# Nanobody edits against a Motiliproteus DUF3135 domain

One tyrosine is the only aromatic residue at this site on the DUF3135 domain-containing protein from Motiliproteus. It lies on a helical surface among aliphatic and charged side chains. The binder was a 120-residue nanobody. All structures and outcomes here were computed with a structural model and remain unverified by experiment.

Target sequence: MDISQKMSPRQQATLSTLIRRFNQERLPRIQAMQVRVHQGELLGEIELQYLERVIRDLRRNQAKALGNPRFEALLSKVVALYVDVTDKALENERAFRQR

Starting nanobody: QVQLVESGGGLVQAGGSLRLSCAASGSGVRYFIMGWYRQAPGKQREVVATSFGDILTNYADSVKGRFTISRDNDKNTVDLQMNNLKPEDTADYYCRARARDENTPGEIYWGQGTQVTVSS

Folding the sequences together gives this model.
């Protein structure tokens, strides 16, 4: 049985604002990191700490999202980006060390 | 350093079920990004299921609804329950652990794999 959680109008508006702001500000920054690591760039501590902060923030909001499909899709997308970016960054670091 | 050992593979008829298990040693993997990957002959290795700590699980579209990834932090294991198996699920299955670190990209550990064959 799929138990749909019901959100108040205020909760829905808050979640929509969170998702919109994330898509406008944070997602493009992560996607830019993705482009750069696929071009061979290394990631520094500032970029890595930013990525961890993004995951932590999404996790913190997960309970408030109450299984909302838009939030779950965002979380899934961001986690996939996180894995791709950090995997490629690790590959780049290994290649750099071989020089 | 983390070592991963997969088990549970074998031959099964289409429609059947198998449970794969990944035993980790050397470190607890509670906070790692754990995943199951597979590689069919002549194809690239692909992600099947991912467990991101206690945050969420992701599945490939081709296995969604049929496969379930789960963890047992006390046993330090990550399992893949595979139901309603199809011939296209035939592959070598690999466990992967990814350590997270805010100062480095982390580390990746692979198991040696376990073979799953689904006969029609």
């Amino acid at each position: 049985m799929d138990i749909s959680q019901k959100m108040s109008p205020r909760q829905q508006a808050t979640l929509s604002t969170l998702i919109r702001r994330f898509n406008q500000e944070r997602l493009p920054r992560i996607q830019a990191m993705q482009v750069r690591v696929h071009q061979g760039e290394l990631l520094g501590e500032i970029e890595l700490q930013y990525l961890e902060r993004v995951i932590r923030d999404l996790r913190r909001n997960q309970a408030k999202a109450l299984g909302n499909p838009r939030f779950e899709a965002l979380l899934s997308k961001v986690v996939a980006l996180y894995v791709d970016v950090t995997d490629k960054a690790l590959e780049n670091e290994r290649a750099f060390r071989q020089r | 350093q983390v070592q991963l050992v997969e088990s549970g593979g074998g031959l099964v008829q289409a429609g059947g079920s198998l449970r794969l298990s990944c035993a980790a040693s050397g470190s607890g993997v509670r906070y790692f990004i754990m995943g199951w990957y597979r590689q069919a002959p002549g194809k690239q290795r692909e992600v099947v299921a991912t467990s991101f700590g206690d945050i969420l699980t992701n599945y490939a579209d081709s296995v969604k609804g049929r496969f379930t990834i789960s963890r047992d932090n006390d046993k330090n294991t990550v399992d893949l329950q595979m139901n309603n198996l199809k011939p296209e699920d035939t592959a070598d299955y690999y466990c992967r652990a990814r350590a997270r670190d805010e100062n480095t990209p982390g580390e990746i550990y692979w198991g040696q794999g376990t073979q799953v064959t689904v006969s029609s």

Numbering is sequential along each chain, with no antibody scheme applied. Edits are always in the binder, and each variant was made from the running best and compared with it.

Variant 1. Per the model, binding after F52I and I108L moved sharply downward. Binder Phe52 in CDR2 had rested on target Val79 and Val83, and binder Ile108 in CDR3 on target Leu90. Both edits kept the side chain hydrophobic, so shape may have mattered, but the variant could not be placed reliably and neither edit could be singled out.

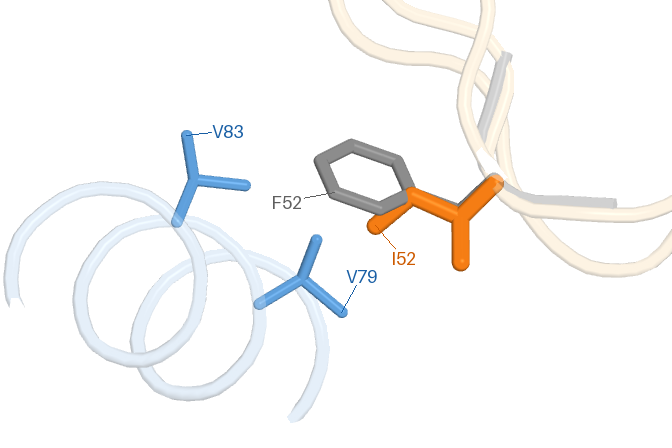
F52I near target Val79 and Val83, with the variant laid onto the earlier pose (old side chain gray, new orange, target residues blue). The close-ups each come from a single predicted structure, whose polar contacts are dashed; the text goes by what most predictions agree on, which may be fewer bonds.

Variant 2. Predicted binding under D54E and N58Y, both in CDR2, was improved. Binder residue 58 traded a hydrogen bond to target Ser76 for packing against target Val79 and Ala80, while residue 54 lost its salt bridge to target Arg59. Covering a nonpolar patch with a ring plausibly outweighed the lost polar contacts. Both edits were carried forward.

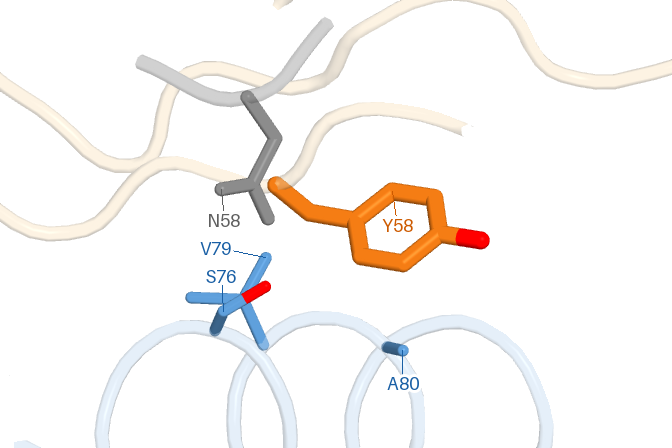
N58Y with target Ser76, Val79 and Ala80.

Variant 3. F52L was thought to leave the binder better able to bind. Like the phenylalanine in the running best, binder Leu52 lay against target Ile55, Val79 and Tyr82, with a backbone hydrogen bond to target Arg59. Binder Arg98 gained packing on target Asp87. Leucine may have fitted more easily, though its unchanged partners did not explain the gain. The edit was kept.

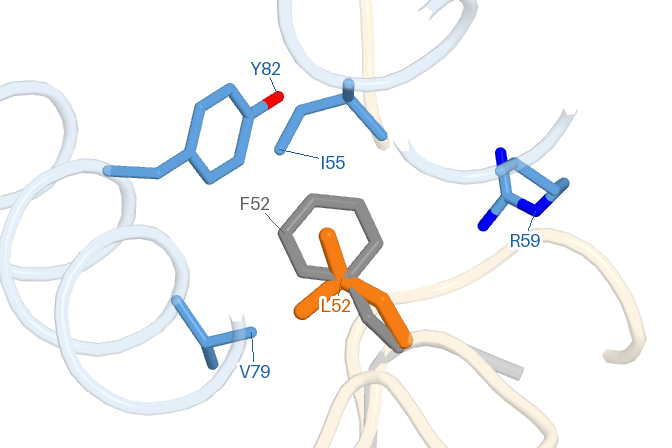
F52L with target Ile55, Arg59, Val79 and Tyr82.

Variant 4. The variant with R98H and P105D in CDR3 probably bound much worse, and no dependable pose emerged. Binder Arg98 had hydrogen-bonded to target Thr86 and paired with target Asp87, and binder Pro105 had covered target Ala89, Leu90 and Glu93. Histidine is shorter than arginine and mostly uncharged, while aspartate could repel Glu93, so either edit might have been responsible.

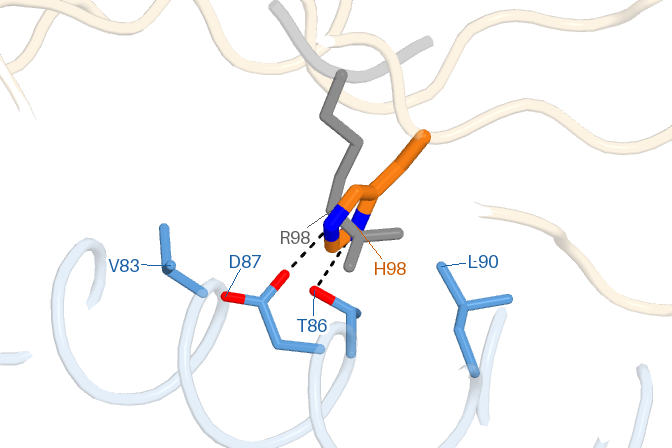
R98H with target Val83, Thr86, Asp87 and Leu90.

Variant 5. Adding G106Q and E107H to CDR3 was expected to make binding much weaker. Binder Gln106 packed on target Leu90, which glycine had only grazed, and made a backbone hydrogen bond to target Arg94. His107 brushed Arg94, where Glu107 had no steady contact in this comparison. However, binder Pro105 lost target Ala89 and Leu90, suggesting that the loop had been displaced.

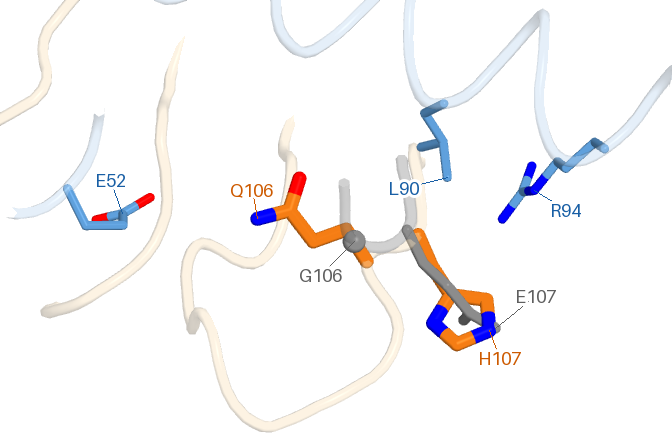
G106Q and E107H with target Glu52, Leu90 and Arg94.

Variant 6. Carrying L56M and T57I in CDR2, the modelled complex appeared more stable than the running best. Binder Met56 kept leucine's contacts with target Leu75 and Val79, gave up Arg59, and reached target Ile55 and Val78. Residue 57 remained peripheral. The flexible methionine probably suited this hydrophobic cluster, although it was not tested alone. Both edits were retained.

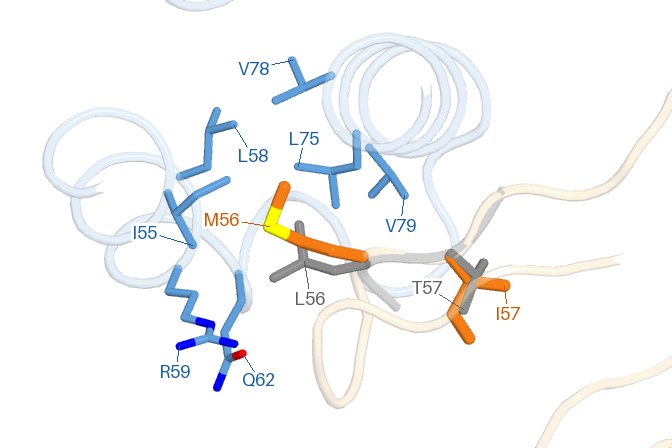
L56M and T57I with target Ile55, Leu58, Arg59, Gln62, Leu75, Val78 and Val79.

Variant 7. Per the model, binding after G106Q and E107H, now on the updated running best, moved downward. Here binder Glu107 had a salt bridge to target Arg94, which histidine lost, while Gln106 again made a backbone hydrogen bond to Arg94. The bridge could not account for variant 5, so replacing the flexible glycine may have contributed both times.

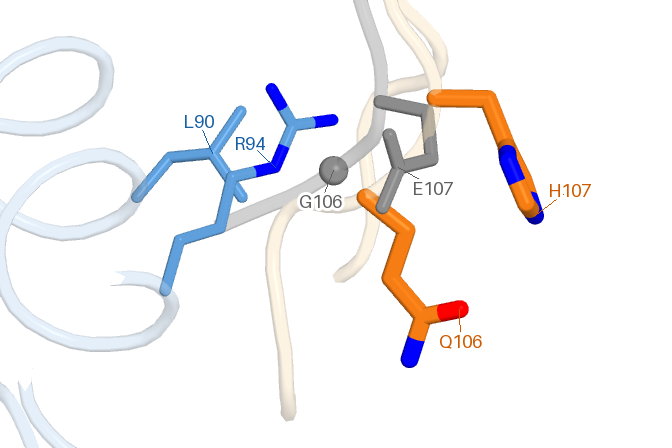
G106Q and E107H with target Leu90 and Arg94.

Variant 8. Computed binding under E102K and I108K in CDR3 was impaired. Binder Lys102 still touched target Gln49 but lost glutamate's contact with target Glu52, despite their opposite charges. Binder Lys108 stayed on target Leu90, where a charged side chain was probably a poorer partner than isoleucine.

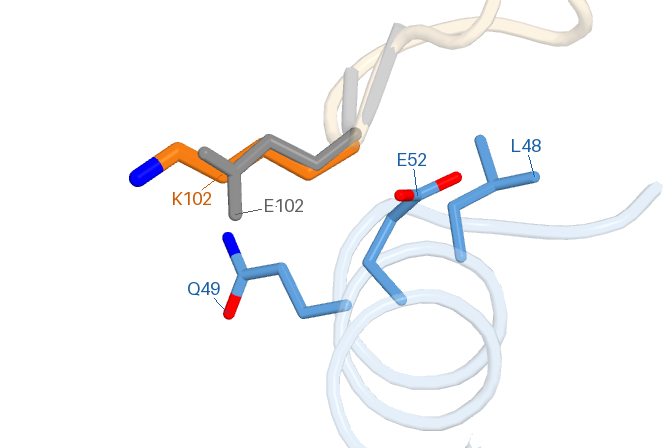
E102K with target Leu48, Gln49 and Glu52.

Variant 9. L52Q with Y58D was thought to leave the binder far less able to bind, and the model found no convincing placement. Binder Leu52 had contacted target Ile55, Val79 and Tyr82, and binder Tyr58 had covered target Val79 and Ala80. Burying an amide and a carboxylate against these largely nonpolar groups would likely have been costly.

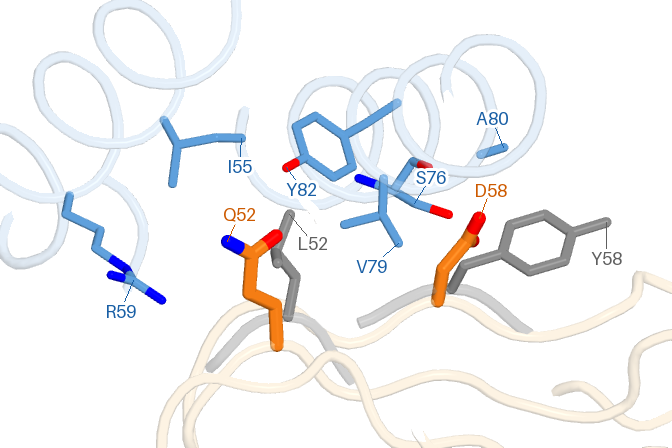
L52Q and Y58D, laid onto the earlier pose, with target Ile55, Arg59, Ser76, Val79, Ala80 and Tyr82.

Variant 10. The Y58L and Y59F variant probably bound much worse. Its pose was too uncertain for contacts to be read. Leucine may have been a poor substitute for the flat ring of binder Tyr58 over target Val79 and Ala80. Binder Tyr59 had only skimmed target Ser76, but its hydroxyl could have mattered within the nanobody.

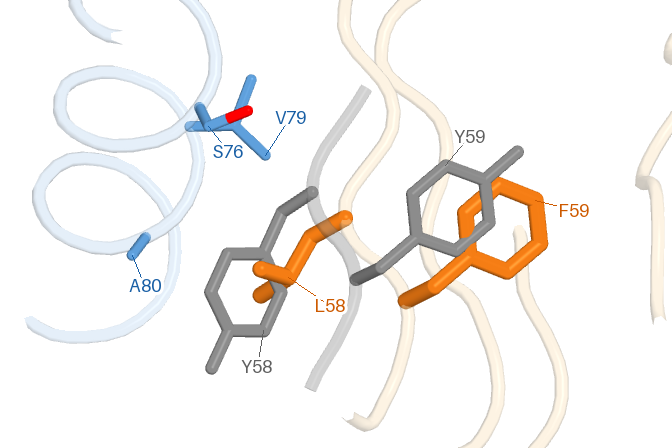
Y58L and Y59F with target Ser76, Val79 and Ala80.

Variant 11. Adding R100Y and I108V to CDR3 was predicted to weaken binding greatly. Binder Tyr100 hydrogen-bonded to target Glu52 and packed on Glu52 and Tyr82, but lacked arginine's salt bridge to Glu52. The shorter Val108 hardly reached target Leu90. These losses apparently outweighed any relief from removing a positive charge near target Arg59.

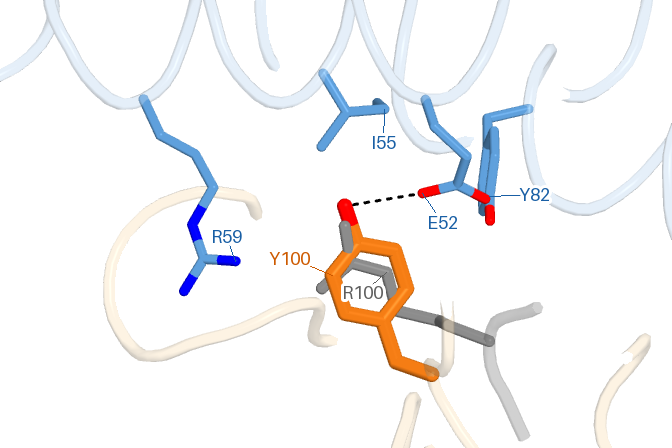
R100Y with target Glu52, Ile55, Arg59 and Tyr82.

Variant 12. Carrying Y58K and N103V, the modelled complex appeared far less stable than the running best and had no trustworthy pose. Lysine put a charge where binder Tyr58 had covered target Val79 and Ala80. Valine replaced the polar binder Asn103, which had lain against target Glu45. Either mismatch could have contributed.

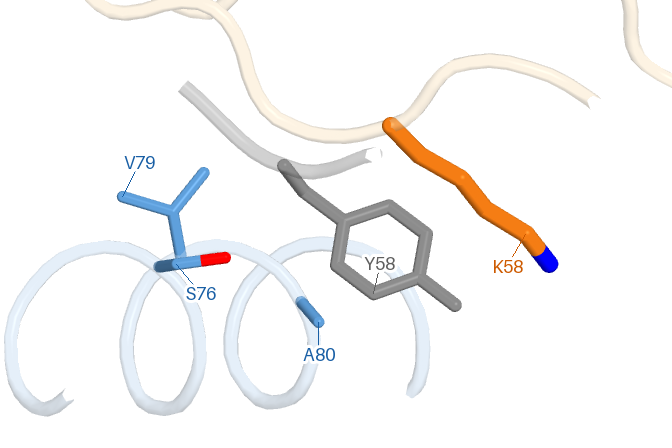
Y58K with target Ser76, Val79 and Ala80.

Variant 13. Per the model, binding after T50N in CDR2 and D101S in CDR3 moved upward. Binder residue 50 shifted its contact from target Val79 to Val83. Ser101 only brushed target Leu48, Glu52 and Tyr82, while packing on Tyr82 was gained by binder Arg100 and lost by Leu52. Removing an acid near Glu52 may have helped. Both edits were carried forward.

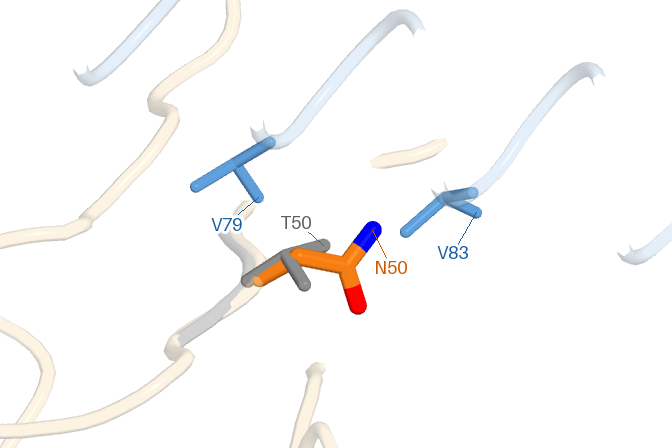
T50N with target Val79 and Val83.

Variant 14. Predicted binding under R98D alone was severely impaired. Binder Arg98 had hydrogen-bonded to both the side chain and backbone of target Thr86 and formed a salt bridge with target Asp87. Aspartate held no steady contact, presumably being too short and repelled by Asp87. New packing from binder Phe32 did not compensate.

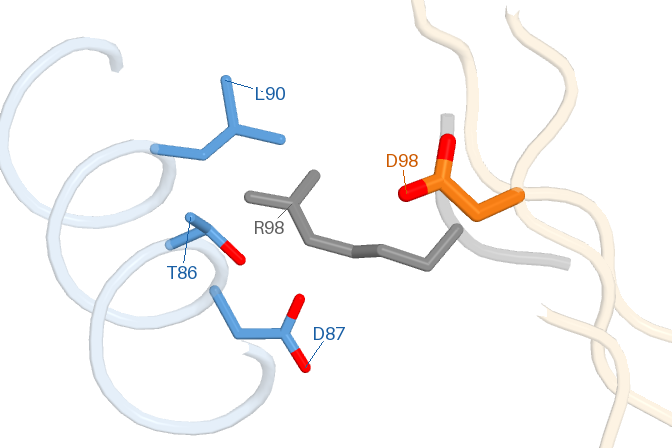
R98D with target Thr86, Asp87 and Leu90.

Variant 15. Y58F was thought to leave the binder about as able to bind as before. Binder Phe58 covered target Val79 and Ala80 just as tyrosine had, suggesting that the ring did the work and the hydroxyl added little. The running best kept Tyr58.

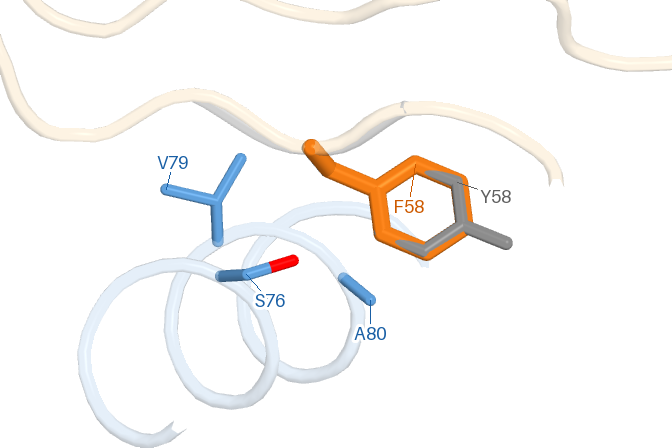
Y58F with target Ser76, Val79 and Ala80.

Variant 16. The Y58A and P105R variant probably bound much worse. Binder Ala58 still touched target Val79 and Ala80, though with less surface to offer. Binder Arg105 gave up proline's packing on target Ala89, Leu90 and Glu93 and came close to the like charge of target Arg97. The salt bridge from binder Glu107 to target Arg94 also disappeared.

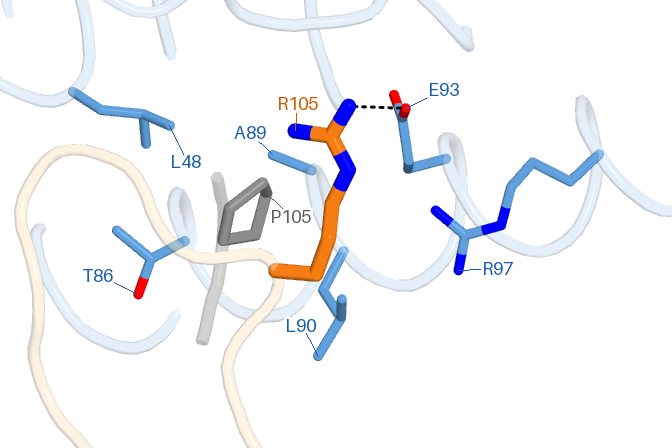
P105R with target Leu48, Thr86, Ala89, Leu90, Glu93 and Arg97.

Variant 17. Adding G53Y and M56V to CDR2 was expected to make binding much weaker. Binder Tyr53 leaned on target Arg59, which glycine had scarcely touched, but binder Leu52 lost its backbone hydrogen bond to that arginine. Val56 kept none of methionine's contacts with target Ile55, Leu75 and Val79, presumably for lack of reach.

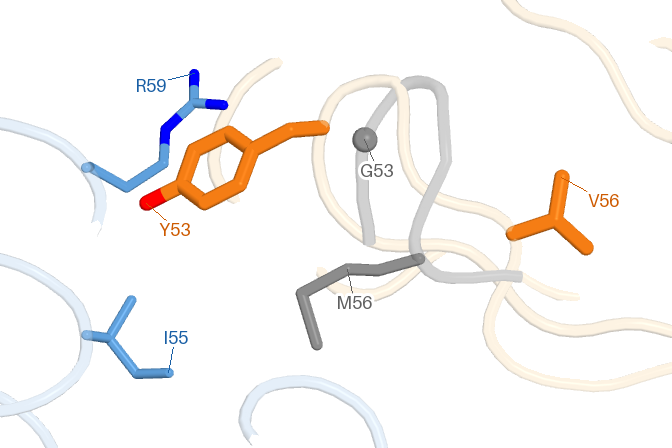
M56V and G53Y with target Ile55 and Arg59, the old binder laid onto the new pose.

Variant 18. Carrying Y58D and P105N, the modelled complex appeared less stable than the running best. Binder Asp58 hydrogen-bonded to target Ser76 and touched Val79 but lost Ala80. Binder Asn105 made only glancing contacts where proline had packed on target Ala89, Leu90 and Glu93. That a pose survived with Asp58 suggested L52Q had contributed in variant 9, although the backgrounds differed.

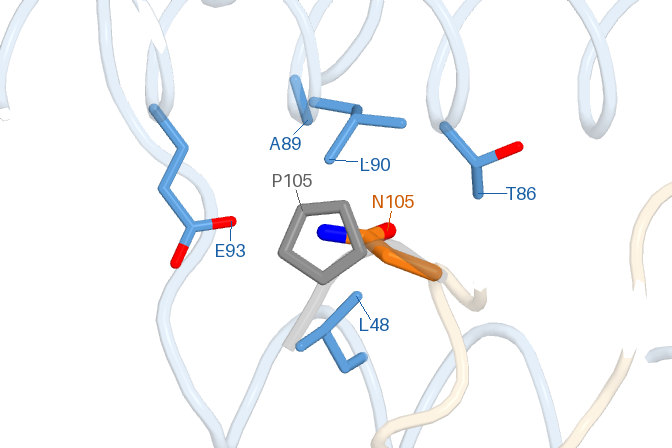
P105N with target Leu48, Thr86, Ala89, Leu90 and Glu93.

The overall best was variant 13, carrying T50N, F52L, D54E, L56M, T57I, N58Y and D101S. It was predicted to bind far better than the starting nanobody, with a confidently modelled interface.

Final nanobody: QVQLVESGGGLVQAGGSLRLSCAASGSGVRYFIMGWYRQAPGKQREVVANSLGEIMIYYADSVKGRFTISRDNDKNTVDLQMNNLKPEDTADYYCRARARSENTPGEIYWGQGTQVTVSS

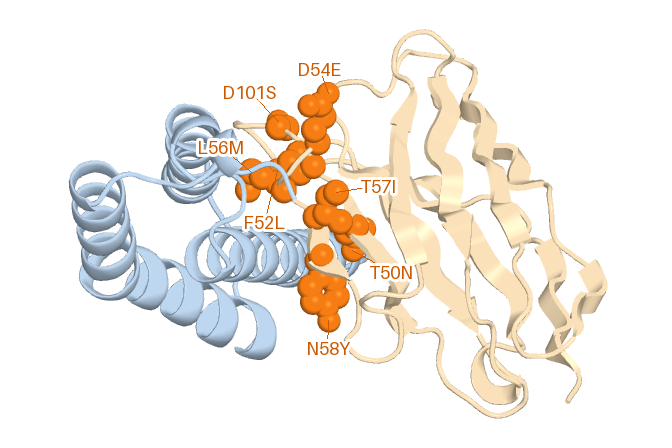
The whole final complex, with the target pale blue, the binder pale orange and side chains that differ from the start as orange spheres.

The predictions favored hydrophobic cover for the target's nonpolar patch of Ile55, Leu75, Val79, Ala80, Tyr82 and Val83. That meant leucine at binder position 52, a long side chain such as methionine at 56, and tyrosine or phenylalanine at 58. Binder Ile33 and Ile55 also packed there but were never edited. In CDR3, the clearest preference was for Arg98 against target Thr86 and Asp87, with the unedited Arg96 also pairing with Asp87. The favored designs kept binder Arg100 and Glu102 by target Glu52, Pro105 and Ile108 on target Leu90, and Glu107 by target Arg94.

Above all, the predictions argued against an acid at binder position 98. On the weaker evidence of paired edits, they also disfavored polar or β-branched residues at 52, valine at 56, non-aromatic residues at 58, charged or polar replacements for Pro105, and large side chains in place of Gly53 or Gly106.